# Side-chain swaps in a minibinder against a zinc finger protein

The target is a zinc finger CHC2-type domain-containing protein.

Target sequence: MPKPKNTHAPAKRGAVVGFGESRPPYSNAVRLPSDWRQRMPAPETYYRTQLDKLSRPNSSGWMQGTCPFHDDHNASLSVHMVSGRWRCFAGCGGGDLIGFHMSRHGLEFRAAVLDLIKGAR

Starting binder sequence: MNLYEVLLEFKKRYRKELKGMSREEKKKFFRRVVKEAKEEGKLYPRLRRFLNSGFIDEAFDILEEEVEEYLRREQ

Structure prediction before any mutation:
Amino acid sequence: MPKPKNTHAPAKRGAVVGFGESRPPYSNAVRLPSDWRQRMPAPETYYRTQLDKLSRPNSSGWMQGTCPFHDDHNASLSVHMVSGRWRCFAGCGGGDLIGFHMSRHGLEFRAAVLDLIKGAR
Amino acid sequence: MNLYEVLLEFKKRYRKELKGMSREEKKKFFRRVVKEAKEEGKLYPRLRRFLNSGFIDEAFDILEEEVEEYLRREQ
Repeated sequence: MPKPKNTHAPAKRGAVVGFGESRPPYSNAVRLPSDWRQRMPAPETYYRTQLDKLSRPNSSGWMQGTCPFHDDHNASLSVHMVSGRWRCFAGCGGGDLIGFHMSRHGLEFRAAVLDLIKGAR
Repeated sequence: MNLYEVLLEFKKRYRKELKGMSREEKKKFFRRVVKEAKEEGKLYPRLRRFLNSGFIDEAFDILEEEVEEYLRREQ
């Protein structure tokens, strides 16, 4: 009778044994709410809190601003008002809104999502 | 230079040549100009490392309208 390959790690729920020391208490702040995707900020609002001199969107929904990832004086950063995608045209990189937040604030994914749910930085 | 700056210079310098070109012709011409800027050492070093036609086309598609708006205001 083959067990499904460890497909539900919940069998480890509350049974984090093997650490050998007193276990830290469980924290509700560690898990993402099940609806976290619906709690993400509107990209335009988010980027206007994060970036200086962000332009109005063009007809395709792109806005230009100063890149925070290098010493930028010439609006190297493009961000999208609907999708939240971003790209630096000085070569710093690109990605989605969560990736931008991770990179800008030095956060891992889960921490970035929780931070975004709380609102502004 | 970043690609916004290259596109801005491109639009200023080649205004006459760009009249009458299709969008695809403009993008092909822009790719050539970007590659020349790379050869001349004008691009940020990290940009030179990652330059490819898809990235250059992306820059054109995203930035062209903003550059044209800037130029219209500069008049």

All structures and binding effects described here are computed predictions, not measurements.

## Around the target's Phe89

What happens when L3Y and F55L are made together? The binder's Leu3 rests against the target's Phe89, their backbones hydrogen-bonded, while its Phe55 meets the target's Arg87 and Phe89.

The result is a large predicted loss, with no reliable placement of the binder. A bulkier residue at one site and a smaller one at the other may spoil the fit around Phe89, though either swap could be responsible. The starting sequence remains the working design.

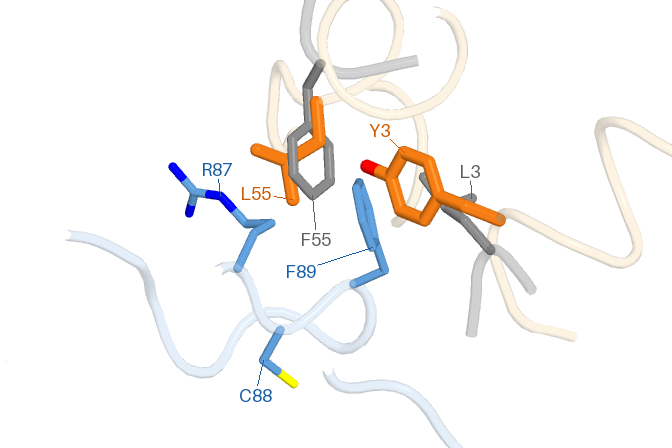
L3Y and F55L, with old side chains in gray, new ones in orange, and the target's Arg87, Cys88 and Phe89 in blue. Here and below, any dashes link polar atoms that lie close in one sampled model; the discussion ignores those that don't recur across predictions.

How does I62M fare, given that Ile62, on the binder's fourth helix, touches the target's Trp62 and Phe89?

It brings a large predicted loss and leaves the binding mode uncertain. Methionine is also hydrophobic, so isoleucine's branched, less flexible shape probably matters against these rings.

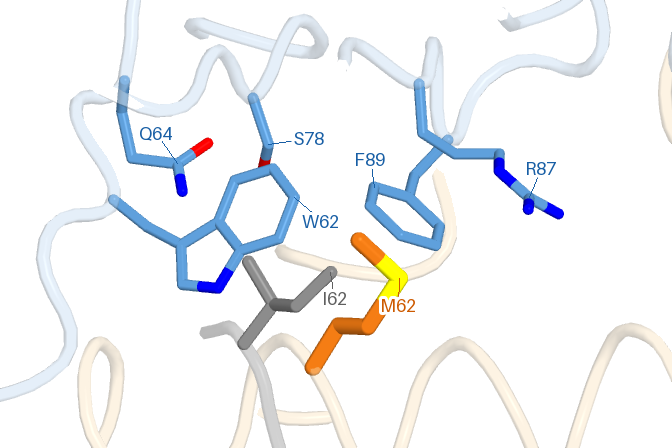
I62M beside the target's Trp62, Gln64 and Phe89.

The binder's next residue, Leu63, also leans on the target's Phe89. What does L63Y do?

This candidate shows a large predicted loss, and its contacts cannot be assigned. Tyrosine's long, rigid side chain may not fit the space that leucine fills.

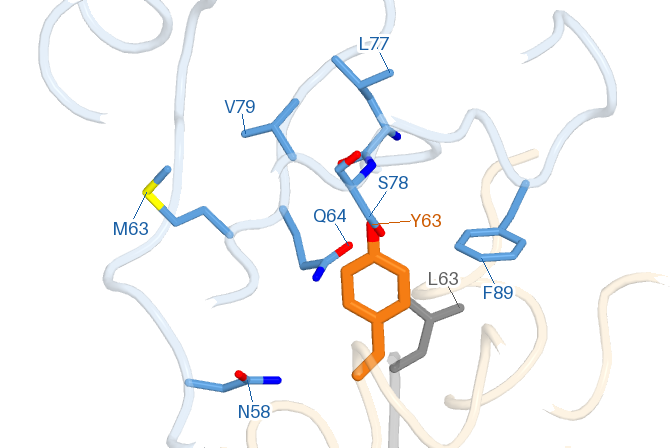
L63Y laid onto the working design's pose, near the target's Gln64, Ser78 and Phe89.

What about Y44V with E58R? Tyr44, in a binder loop, touches the target's Ala90, while the binder's Glu58 forms a salt bridge with the target's Arg87 and lies against its Phe89.

A large predicted loss follows, without a dependable model of the complex. The new arginine could repel Arg87 and valine may fall short of Ala90, but the two effects cannot be separated.

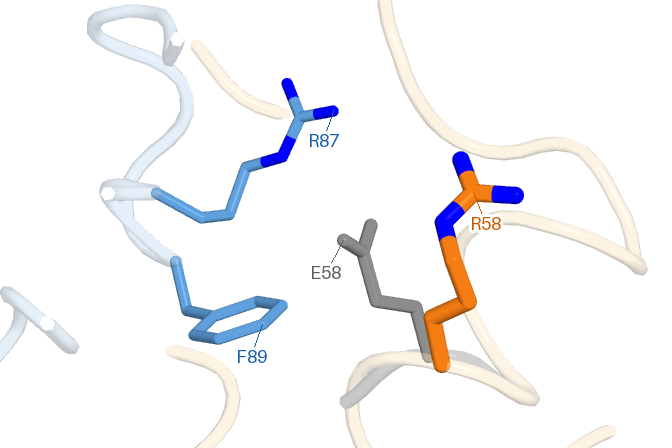
E58R overlaid on the working design's pose, with the target's Arg87 and Phe89.

## The target's strand from Trp62 to Gln64

Glu66, farther along the binder's fourth helix, contacts the target's Gln64. What comes of reversing its charge with E66K?

The swap gives a predicted gain and joins the working design. Lys66 keeps the Gln64 contact, adds one with the target's Asn58, and hydrogen-bonds to the target's backbone at Arg56. Lysine's reach and its ability to donate a hydrogen bond probably suit this loop.

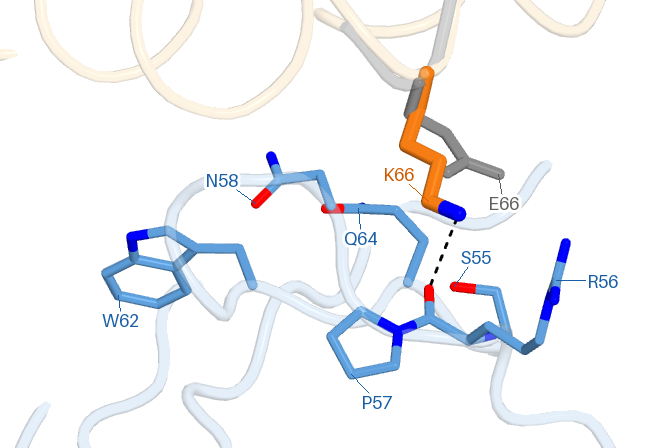
E66K among the target's Arg56, Asn58 and Gln64.

Where does pairing Y4F with I62A lead? The binder's Tyr4 only grazes the target's Asn74 and Ala75. Its Ile62 meets the target's Trp62 and Phe89 and now also has a backbone hydrogen bond to the target's Asn58.

The predicted loss is large, and no clear bound arrangement emerges. Alanine plausibly leaves a gap beside the two rings, although tyrosine's missing hydroxyl may contribute.

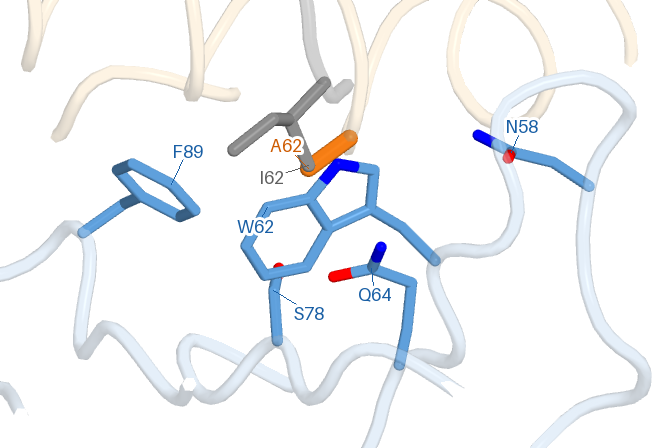
I62A near the target's Asn58, Trp62 and Phe89.

## The binder's third helix

The binder's Leu47 sits against the target's Ala90. How does the design respond to L47V?

It takes a large predicted loss, and the binder's position becomes uncertain. Valine is shorter and less suited to a helix, so it may lose the contact or unsettle the local fold.

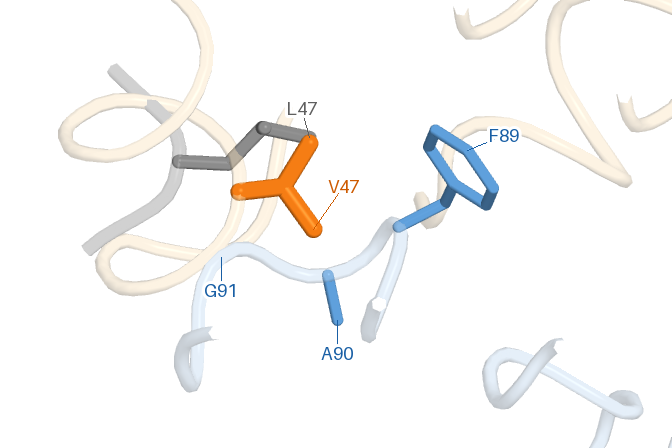
L47V superimposed on the working design's pose, by the target's Phe89, Ala90 and Gly91.

And R48L, at a binder arginine that has no lasting contact with the target?

Here too the prediction is a large loss, with no trustworthy structure. Interface contacts do not explain it, though an effect on the binder's own fold is possible.

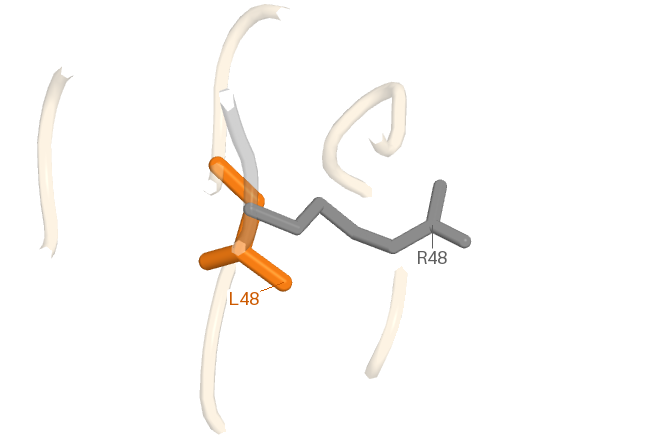
R48L laid onto the working design's pose, with no target residue close enough to draw.

## Near the target's Asn74, Ser76 and Gln64

The binder's Asn2 hydrogen-bonds to the target's Ser76 and touches its Ala90, while the binder's Glu5 hydrogen-bonds to the target's Asn74. What follows from N2H with E5T?

Together they produce a large predicted loss and an unresolved interface. Both replacements are polar, but hydrogen bonds depend on distance and angle, which either swap might upset.

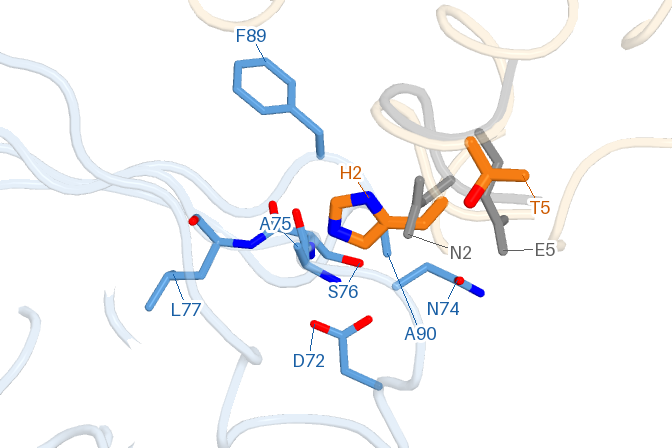
N2H and E5T overlaid on the working design's pose, near the target's Asn74, Ser76 and Ala90.

What does L63S do, now that the binder's Leu63 touches both Gln64 and Phe89 on the target?

Serine causes a large predicted loss, and the binder finds no convincing position. Such a small, polar side chain probably cannot replace leucine's hydrophobic contact.

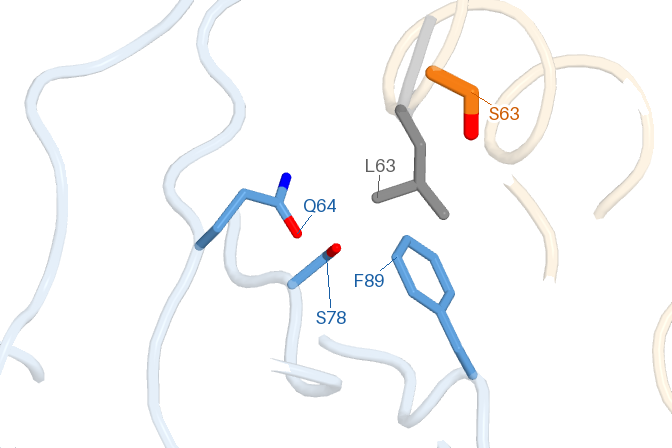
L63S with the target's Gln64, Ser78 and Phe89.

What if the same leucine, against the target's Gln64 and Phe89, becomes tryptophan through L63W?

Again there is a large predicted loss, with no reliable contacts to inspect. Since tyrosine, serine and tryptophan all fare poorly, the site seems to call for a medium-sized aliphatic side chain.

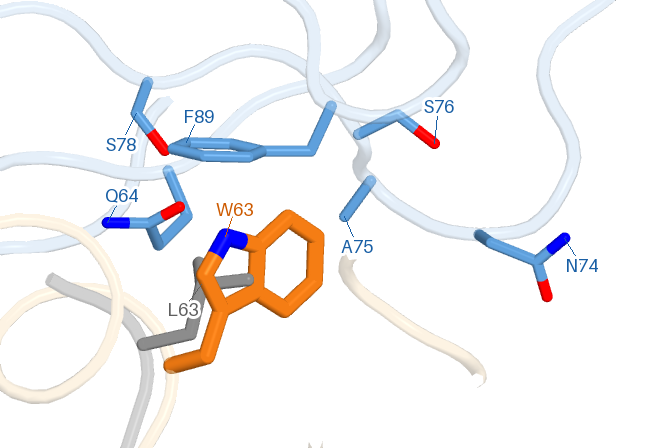
L63W beside the target's Gln64, Ser76 and Phe89.

## From the target's Arg87 to Gly91

How do S53D and E58L work out together? The binder's Ser53 has no consistent target partner, while its Glu58 touches the target's Phe89 and forms the salt bridge with the target's Arg87.

This candidate yields a predicted gain, and both swaps are carried forward. Leu58 keeps only the Phe89 contact, Asp53 forms no steady contact, and the binder's Asn2 loses its hydrogen bond to the target's Ser76. Leucine may suit the aromatic ring well enough to outweigh the lost polar interactions, but aspartate could also help indirectly.

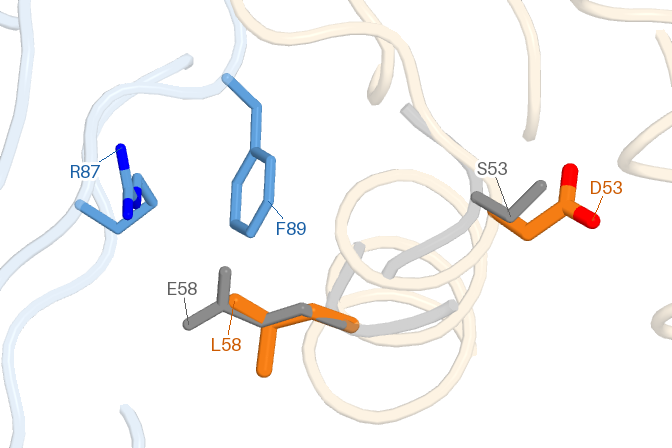
S53D and E58L, with the target's Arg87 and Phe89.

The binder's Leu47 now touches the target's Ala90 and Gly91, and its Ile62 still contacts the target's Asn58, Trp62 and Phe89. What is the effect of L47S with I62K?

It is a large predicted loss, leaving the complex poorly defined. Each swap puts a polar group where a hydrophobic one made contact, and either might be enough.

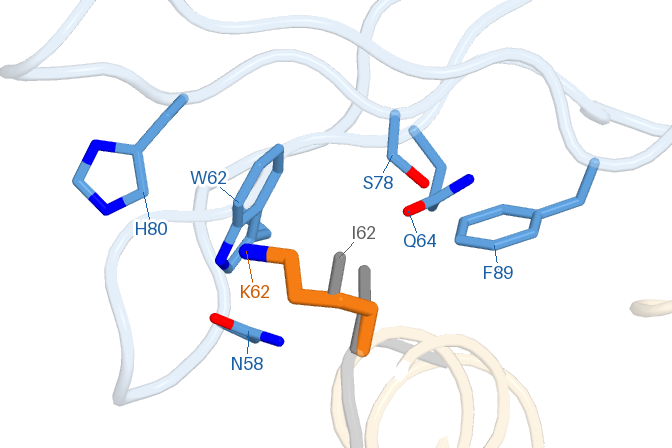
I62K superimposed on the working design's pose, by the target's Asn58, Trp62 and Phe89.

What about F50H, where phenylalanine on the binder's third helix rests against the target's Gly91?

Predicted binding is essentially unchanged, so the working design keeps Phe50. His50 only brushes Gly91, and the binder's Leu47 loses touch with that glycine, suggesting that these particular contacts contribute little.

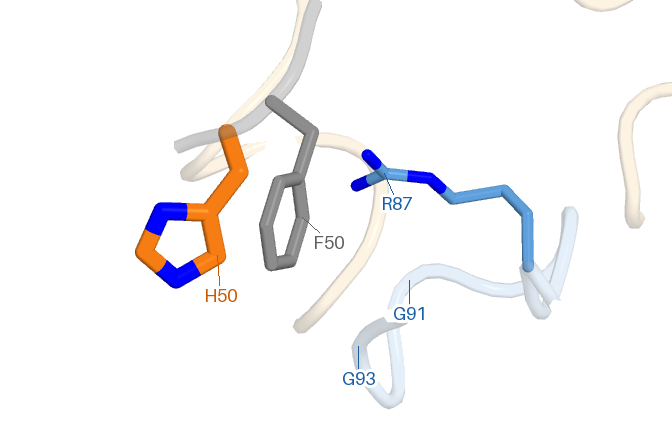
F50H near the target's Arg87, Gly91 and Gly93.

## Along the binder's fourth helix and N-terminal end

How does N2S combine with I62G? The binder's Asn2 lies against the target's Ser76 and Ala90, and its Ile62 against the target's Trp62 and Phe89, with the backbone hydrogen bond to Asn58.

The pair leads to a large predicted loss and no settled binding mode. Glycine removes the side chain and tends to loosen helices. Every candidate replacing Ile62 has lost heavily, which points toward I62G without clearing N2S.

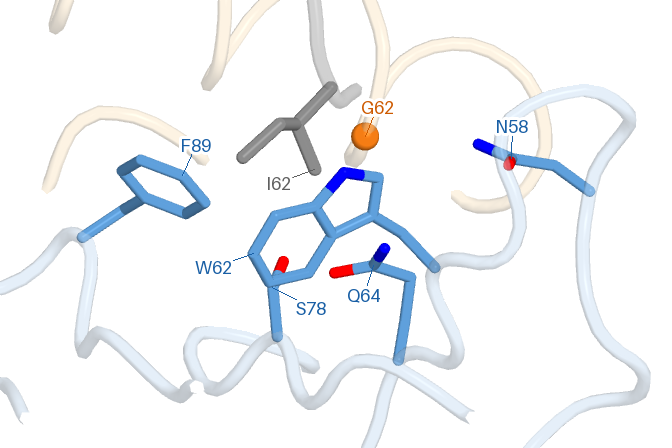
I62G beside the target's Asn58, Trp62 and Phe89.

The binder's Lys66 hydrogen-bonds to the target's backbone at Arg56 and touches its Asn58 and Gln64. What does K66H change?

A predicted gain results, and histidine enters the working design. It hydrogen-bonds to the target's backbone at Trp62 instead, and touches the target's Met63 as well as Asn58 and Gln64. The binder's Tyr4 also gains contact with Gln64, while its Leu47 loses contact with the target's Gly91. The compact ring probably fits this strand more closely than flexible lysine does.

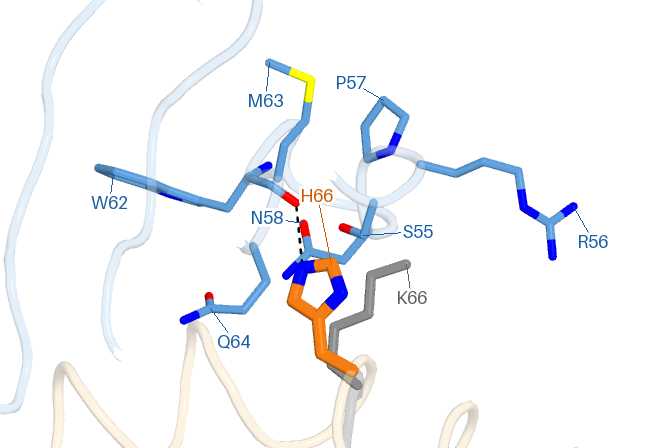
K66H among the target's Arg56, Asn58, Trp62, Met63 and Gln64.

What comes of E5S with A59F? The binder's Glu5 hydrogen-bonds to the target's Asn74, and its Ala59 sits against the target's Phe89.

The candidate suffers a large predicted loss and cannot be placed with confidence. Phenylalanine may crowd Phe89, serine may be too short to reach Asn74, or both.

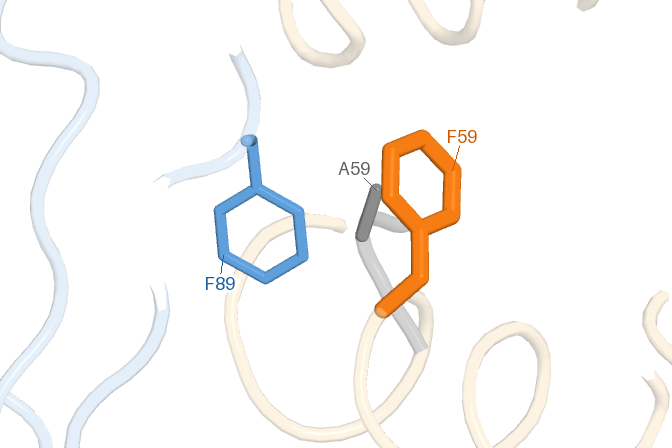
A59F next to the target's Phe89.

## The whole interface

The best design in the series carries S53D, E58L and E66H relative to the start, for a large predicted gain overall.

Its sequence is: MNLYEVLLEFKKRYRKELKGMSREEKKKFFRRVVKEAKEEGKLYPRLRRFLNDGFIDLAFDILEEHVEEYLRREQ

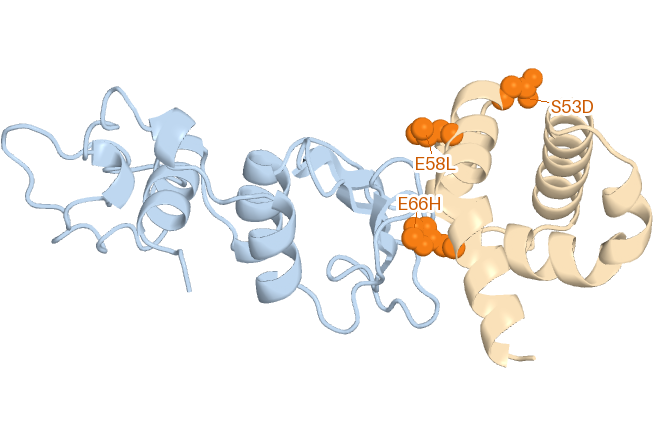
The final complex, with the target in pale blue, the binder in pale orange, and side chains that differ from the start as orange spheres.

The predictions favor a closely fitted hydrophobic surround for the target's Phe89, supplied by the binder's Leu3, Phe55, Leu58, Ala59, Ile62 and Leu63, with Leu3 adding a backbone hydrogen bond. Single swaps give the clearest support to branched isoleucine at binder position 62, leucine at 63, and leucine at 47 against the target's Ala90. Leucine at 58 is favored together with aspartate at 53, so the salt bridge to the target's Arg87 appears dispensable.

Around this center, the models favor polar side chains with suitable reach. At binder position 66, histidine ranks above lysine and lysine above glutamate, and both preferred residues hydrogen-bond to the target's backbone. The binder's Glu5 and Glu65 hydrogen-bond to the target's Asn74 and Ser59 respectively, and its Glu69 forms a salt bridge with the target's Arg56, though none of these is tested alone.

The predictions argue against resizing the binder's Leu47 or Leu63, or replacing its Ile62 or Arg48, even though that arginine has no steady target contact. Paired swaps suggest, less firmly, avoiding extra bulk at binder positions 3 and 59, a positive charge at 58, and shorter side chains at 5.